Researcher: The target is a plasmid stabilization protein from Mucilaginibacter: MAYTLRYAPTALETFDQVSRQLSERWGDVVVEKFKLRTVKVIEAIKESPFIYQSIASNLNVRKAFIHRNCSLFYEVGETTIEILFFWDNRQEPIL

The starting minibinder is: SLEELERFMEEVRRSGGKNVSAFVEVIHLAAERREDEELFREVVEFLAEEAKKSSRFANLIRNFVKVFGESEEYPFAGRLAREVVRLLDQ

Predicted complex (target, then binder):
Amino acid sequence: MAYTLRYAPTALETFDQVSRQLSERWGDVVVEKFKLRTVKVIEAIKESPFIYQSIASNLNVRKAFIHRNCSLFYEVGETTIEILFFWDNRQEPIL
Amino acid sequence: SLEELERFMEEVRRSGGKNVSAFVEVIHLAAERREDEELFREVVEFLAEEAKKSSRFANLIRNFVKVFGESEEYPFAGRLAREVVRLLDQ
């Protein structure tokens, strides 16, 4: 039984925001690697929705590392996988 | 800096919440001054006001709560998100 993959509008917007930040800070080579890793991570999620650890505060939400500086958050429902948003981990220790 | 924070807050307002980069910068700049409770309340009230004007921005905030809301890993983001939603739900 296959899950339907969906993207929250904010997933697309935060992907673009992270891509621009990486390009500005680290250059286009890093952005290309980020995009390639993102594709592989999403493919792994489609294949095995529970492959990455859930976050402690919400067992339905899972966190996949794209890069040590970027995480992808997604939610697994009954028949759907929803990509919620991307987040820059370096900024997180400030939070 | 507070000057940078104010600039990004204005960009969030001007864009109707569509400038996600500006929103992200507001969070990080506020976190740099996390001990400033007056600033925290000002930022929360600002974000709640903007989220009331835009369902797309409100949805971003609610997804933020879904991810960070009770997280030990993201305490400032979690607190900020919860407070914004509390004002939205009033």

Modeller: All structures and outcomes here are computed predictions, untested by experiment.

Researcher: What does F68→Y do in the binder?

Modeller: The calculation strongly disfavors it. F68, in helix 4, rests against the target's aromatic F73, F85 and W87, whereas the tyrosine mutant has no reliable pose. Its added hydroxyl may be costly to bury among those rings.

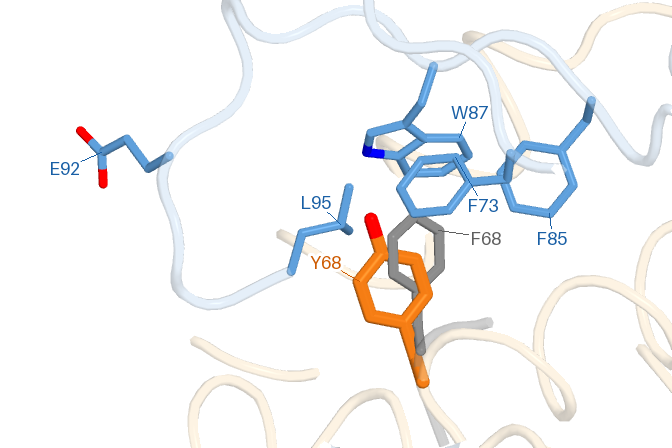
F68→Y near target F73, F85 and W87, with the old side chain gray, the new one orange and target residues blue. Here and below, any dashes link polar atoms that lie close in one sampled model; the text goes by what most predictions agree on, which may be fewer bonds.

Researcher: And E25→Y/A31→Y, in helix 2?

Modeller: It scores below the starting design. E25 hydrogen-bonds to target Q21, and A31 touches target I94. Two bulky rings may not fit there, but the mutant's placement is uncertain, and neither substitution can be singled out.

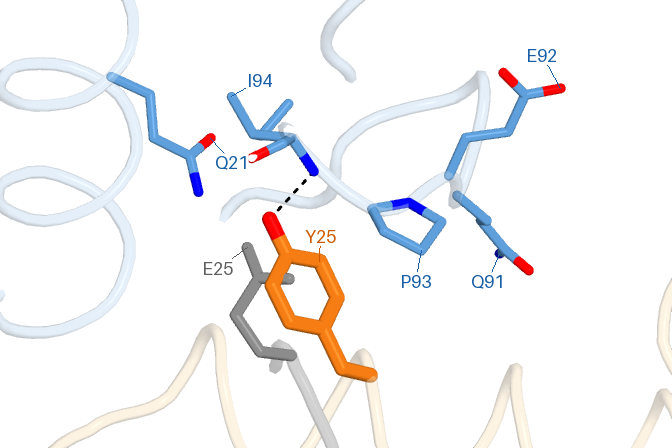
E25→Y near target Q21, Q91 and I94.

Researcher: What about E70→W?

Modeller: It is favored and becomes the working design. Either side chain only grazes target S57 from this loop, so local contacts don't explain the gain. Elsewhere, binder V20 trades target E13 for T14 and Q17, while binder E25 loses its hydrogen bond to Q21.

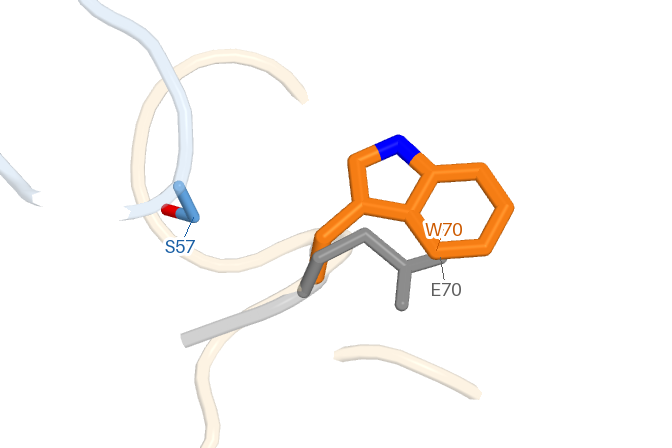
E70→W near target S57.

Researcher: How does F64→R/V67→A fare?

Modeller: Predicted binding is much weaker, with no dependable pose. In helix 4, F64 lies against target W87, and V67 against F73 and F85. Putting a charge on this hydrophobic face while shrinking its neighbor probably spoils the packing.

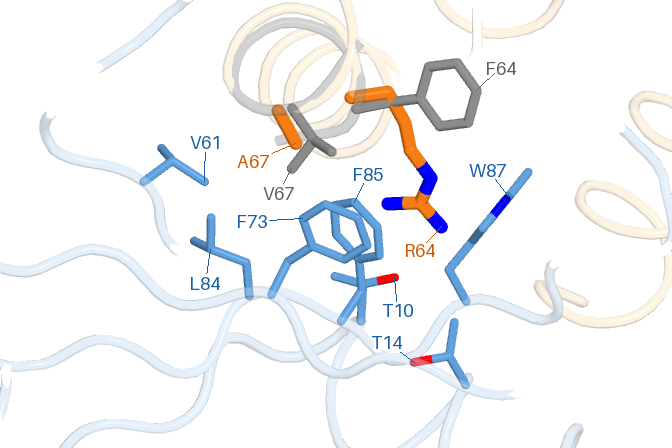
F64→R/V67→A near target F73, F85 and W87.

Researcher: And F68→V/Y74→A?

Modeller: It scores far below the working design, and the model cannot place it confidently. F68 covers target F85 and W87, and the loop residue Y74 touches target E92. Replacing both rings with small side chains likely leaves gaps.

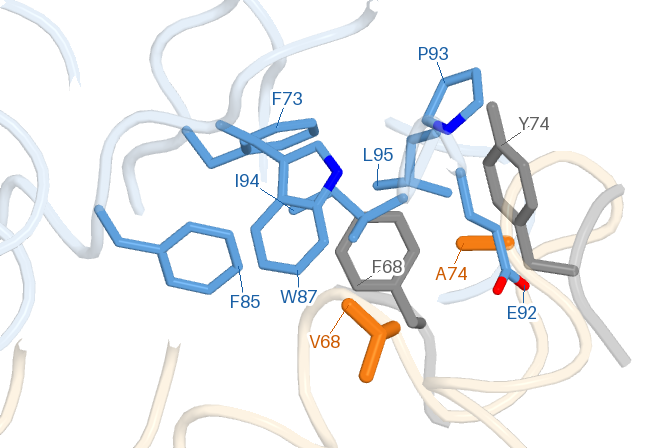
F68→V/Y74→A near target F85, W87 and E92.

Researcher: What happens with A31→V/N63→Q?

Modeller: The calculation disfavors it. N63, in helix 4, packs against target L84 and F85, but the longer glutamine only skims T10 and L84, and the binder shifts. Position 31 goes from no stable contact to brushing target Q91 and E92, which seems little compensation.

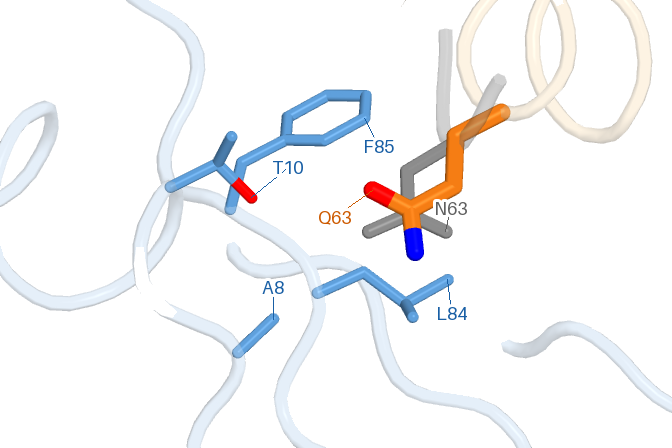
N63→Q near target T10, L84 and F85.

Researcher: And S21→K/A31→V?

Modeller: It scores about level with the working design. S21, in helix 2, hydrogen-bonds to target Q17 and Q21, which lysine hardly reaches. V31 picks up target L95, so losses and gains may cancel.

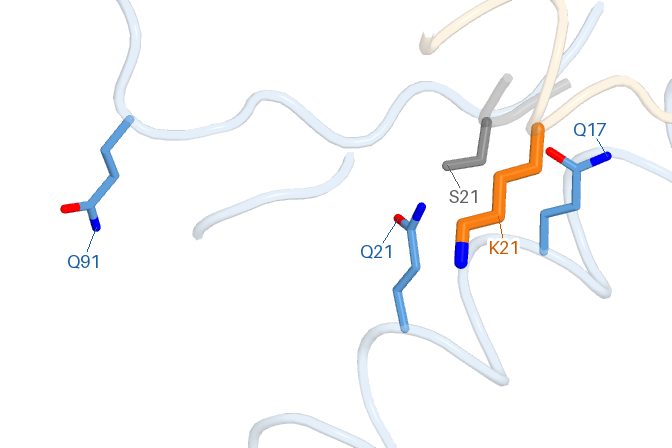
S21→K near target Q17 and Q21.

Researcher: What does N63→A/A77→V give?

Modeller: Predicted binding is much stronger, and both substitutions carry forward. A63 keeps target F85 but releases L84, while position 77, in helix 5, loses a faint touch on target L95. The binder shifts, gaining a hydrogen bond from S21 to target R20 and a salt bridge from E25 to target R90. Removing a polar amide beside F85 may allow this seating, though neither substitution is isolated.

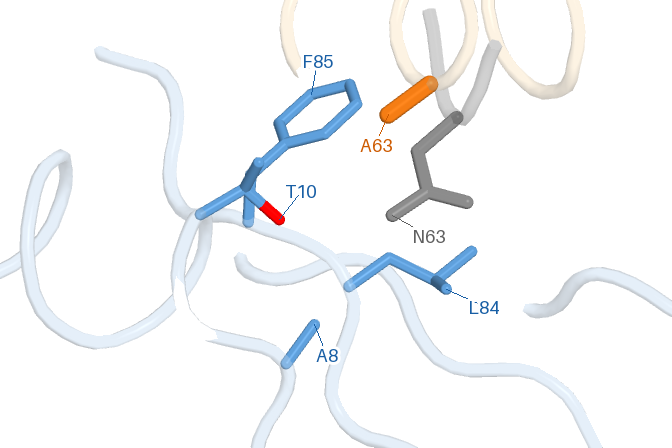
N63→A near target L84 and F85.

Researcher: How about K66→N?

Modeller: It is heavily disfavored. K66, in helix 4, lies along target V61 and forms a salt bridge with E75. Asparagine, shorter and neutral, offers only a hydrogen bond to target N58, suggesting that reach and positive charge matter here.

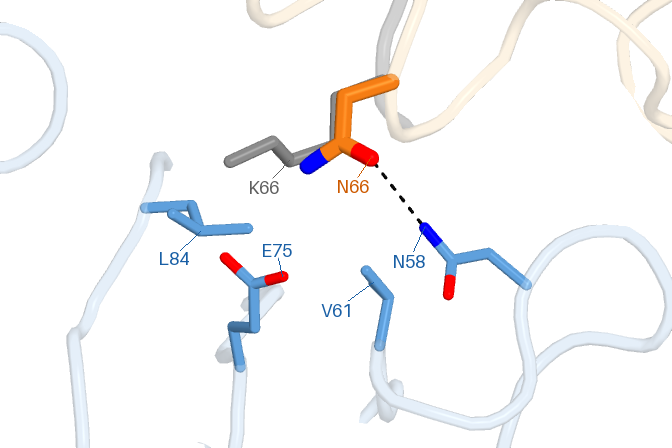
K66→N near target N58, V61 and E75.

Researcher: And A31→R/F64→L?

Modeller: This mutant scores above the working design and replaces it. Where alanine has no lasting contact, R31 reaches the target backbone at N89 and R90 with hydrogen bonds. L64 keeps phenylalanine's partners, target F85 and W87, and binder V67 and V77 gain contacts with target V61 and W87, respectively. Either substitution could contribute.

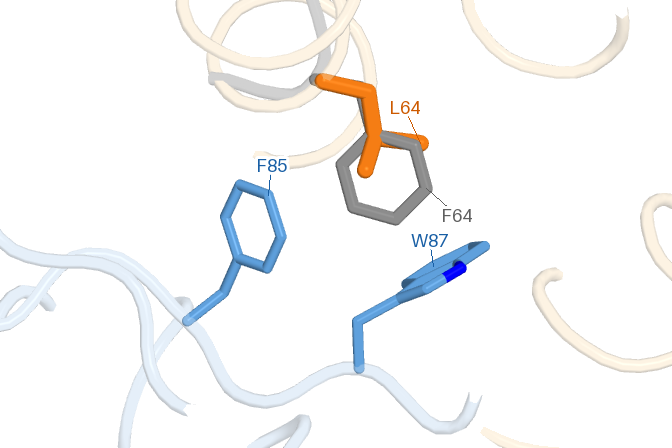
F64→L near target F85 and W87.

Researcher: What comes of E25→W/A63→I?

Modeller: It scores far below the working design. Tryptophan gives up E25's hydrogen bond to target Q21 and salt bridge with R90, merely grazing Q91. I63 touches target L84 as well as F85, but the binder moves. Lost polar links and crowding at 63 are both plausible causes.

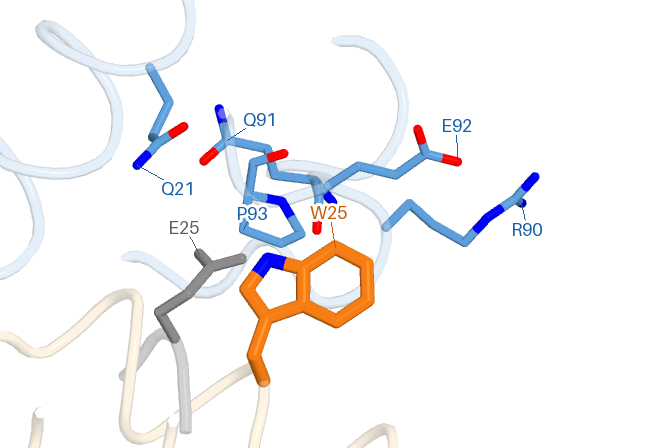
E25→W near target Q21, R90 and Q91.

Researcher: And E25→K/A63→S?

Modeller: Predicted binding is weaker. S63 still meets target F85, but K25 finds no consistent partner, losing target Q21 and R90. A positive charge near that arginine seems unsuitable, although serine's added polarity may also cost something.

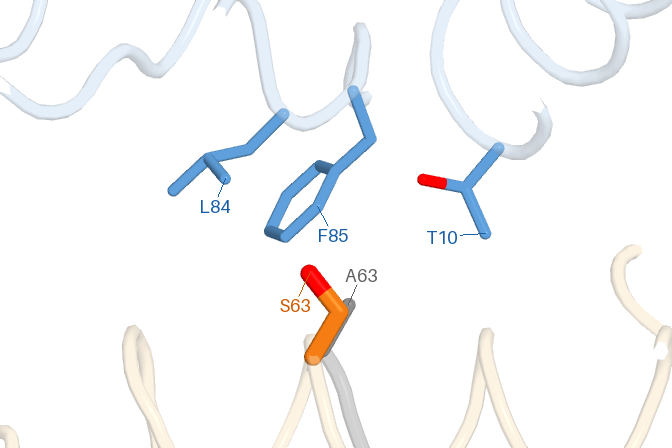
A63→S near target L84 and F85.

Researcher: What about L64→V/V67→F?

Modeller: The calculation disfavors it sharply and finds no convincing pose. L64 covers target F85 and W87, while V67 nestles among V61, F73 and F85. Both replacements are hydrophobic, so shape probably matters: valine may fall short at 64, or phenylalanine overfill 67.

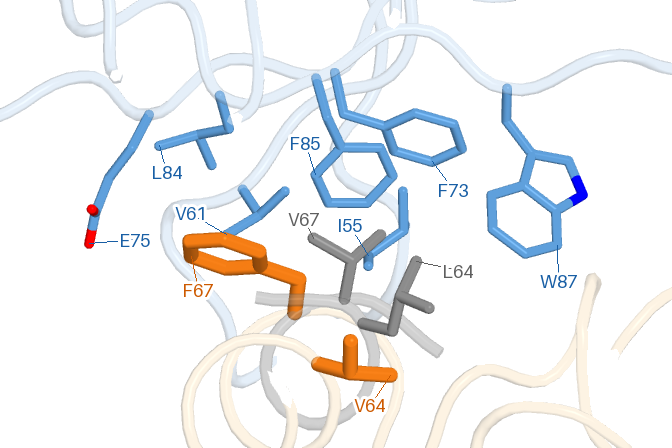
L64→V/V67→F near target V61, F73, F85 and W87.

Researcher: And E32→D/R34→M?

Modeller: The prediction is essentially unchanged. These positions, in helix 2 and the following loop, make no sustained target contact before or after, which probably explains the tolerance.

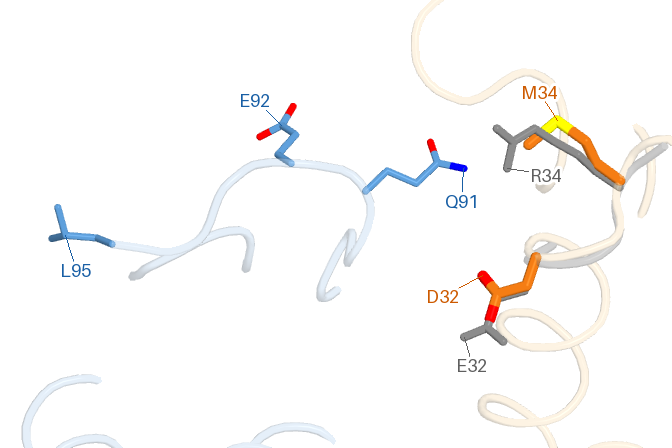
E32→D/R34→M with target Q91, E92 and L95.

Researcher: How does L64→M/W70→G compare?

Modeller: It scores about the same, so the working design stays. Flexible, hydrophobic methionine keeps leucine's contacts with target F85 and W87. Glycine, like tryptophan, only brushes target S57, suggesting that the ring at 70 is no anchor.

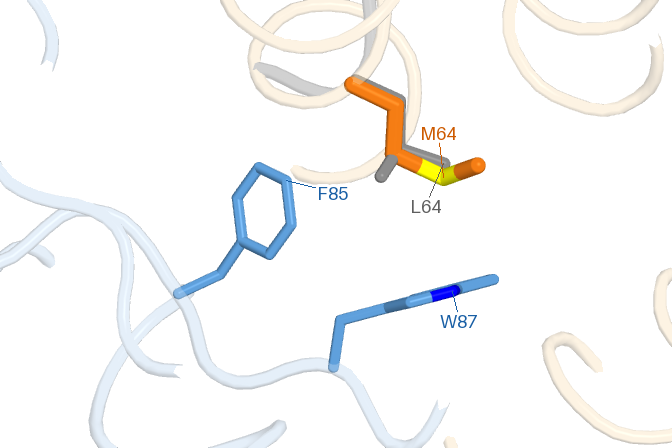
L64→M near target F85 and W87.

Researcher: And E25→N/V67→T?

Modeller: Predicted binding is far weaker. N25 hydrogen-bonds to target Q17 but abandons Q21 and R90. T67 retains target F73 and F85 and gains a backbone hydrogen bond with S57, yet loses V61. The new bonds apparently cannot offset a lost charge pair and a hydroxyl in a hydrophobic site.

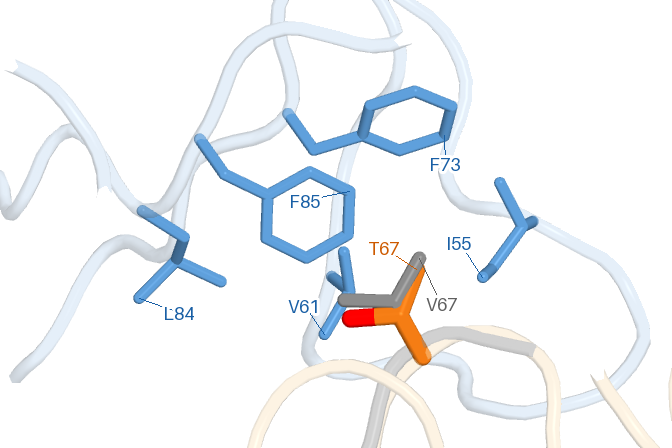
V67→T near target V61, F73 and F85.

Researcher: What does I27→Y/E32→D do?

Modeller: It is disfavored. Tyrosine, in helix 2, packs against target W87 as isoleucine does, but binder H28 loses W87, and binder S21 and E25 lose target Q17 and Q21, respectively. D32 stays off the target and appears in an earlier neutral mutant, so tyrosine's bulk is the likelier cause.

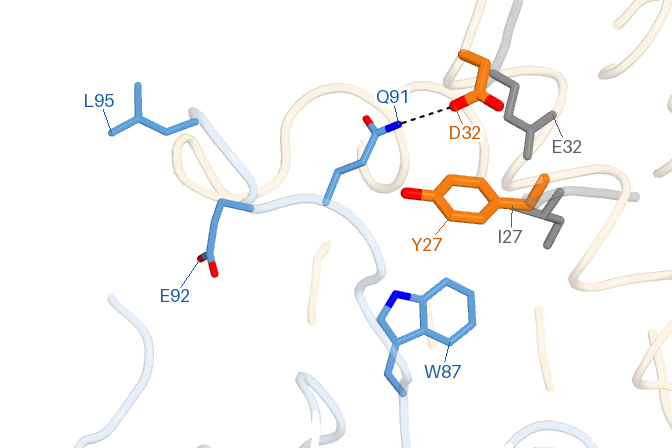
I27→Y/E32→D with target W87, Q91 and E92.

Researcher: And S21→H/F68→H?

Modeller: It scores well below the working design. H21 loses serine's hydrogen bond to target R20 and makes only glancing contacts. H68 leaves target F73, F85 and W87 for L95, and the binder shifts. Histidine may be too polar for that aromatic cluster, though both substitutions could hurt.

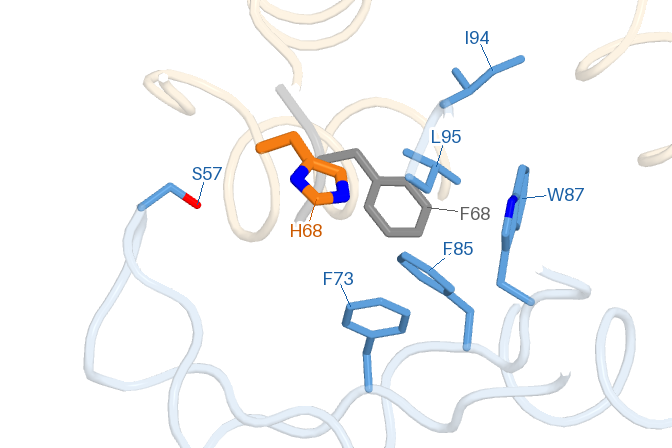
F68→H near target F73, F85, W87 and L95.

Researcher: Which design comes out best overall?

Modeller: The one carrying A31→R/N63→A/F64→L/E70→W/A77→V, which scores far above the start and has a confidently modelled interface: SLEELERFMEEVRRSGGKNVSAFVEVIHLARERREDEELFREVVEFLAEEAKKSSRFANLIRALVKVFGWSEEYPFVGRLAREVVRLLDQ

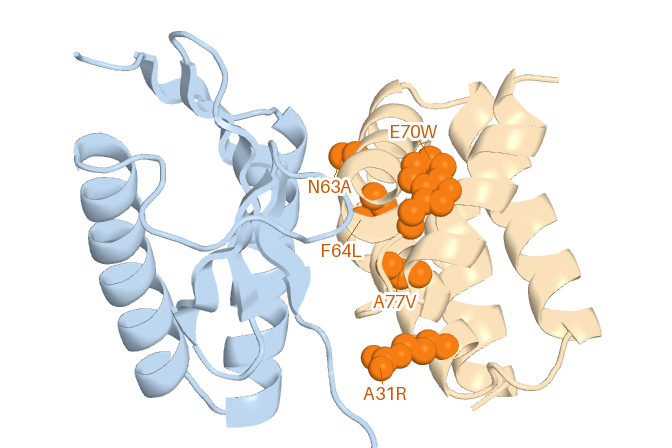
The final complex, with the target pale blue, the binder pale orange and side chains that differ from the start as orange spheres.

Researcher: What does this target want from a binder?

Modeller: The predictions favor closely fitted hydrophobic side chains over the target's strand residues V61, F73, F85 and W87. On the binder, that means phenylalanine at 68, valine at 67, leucine or methionine at 64, small alanine at 63 and isoleucine at 27.

Around that core, they favor binder K66 pairing with target E75, binder E25 engaging target Q21 and R90, and binder R31 reaching the target backbone at N89 and R90. Binder positions 32 and 34 look tolerant. Many of these preferences rest on paired substitutions, so individual roles remain inferences.

The calculation argues against polar or charged groups at 64, 67 and 68, extra bulk at 27, 63 and 67, and giving up the negative charge at 25 or the positive charge at 66.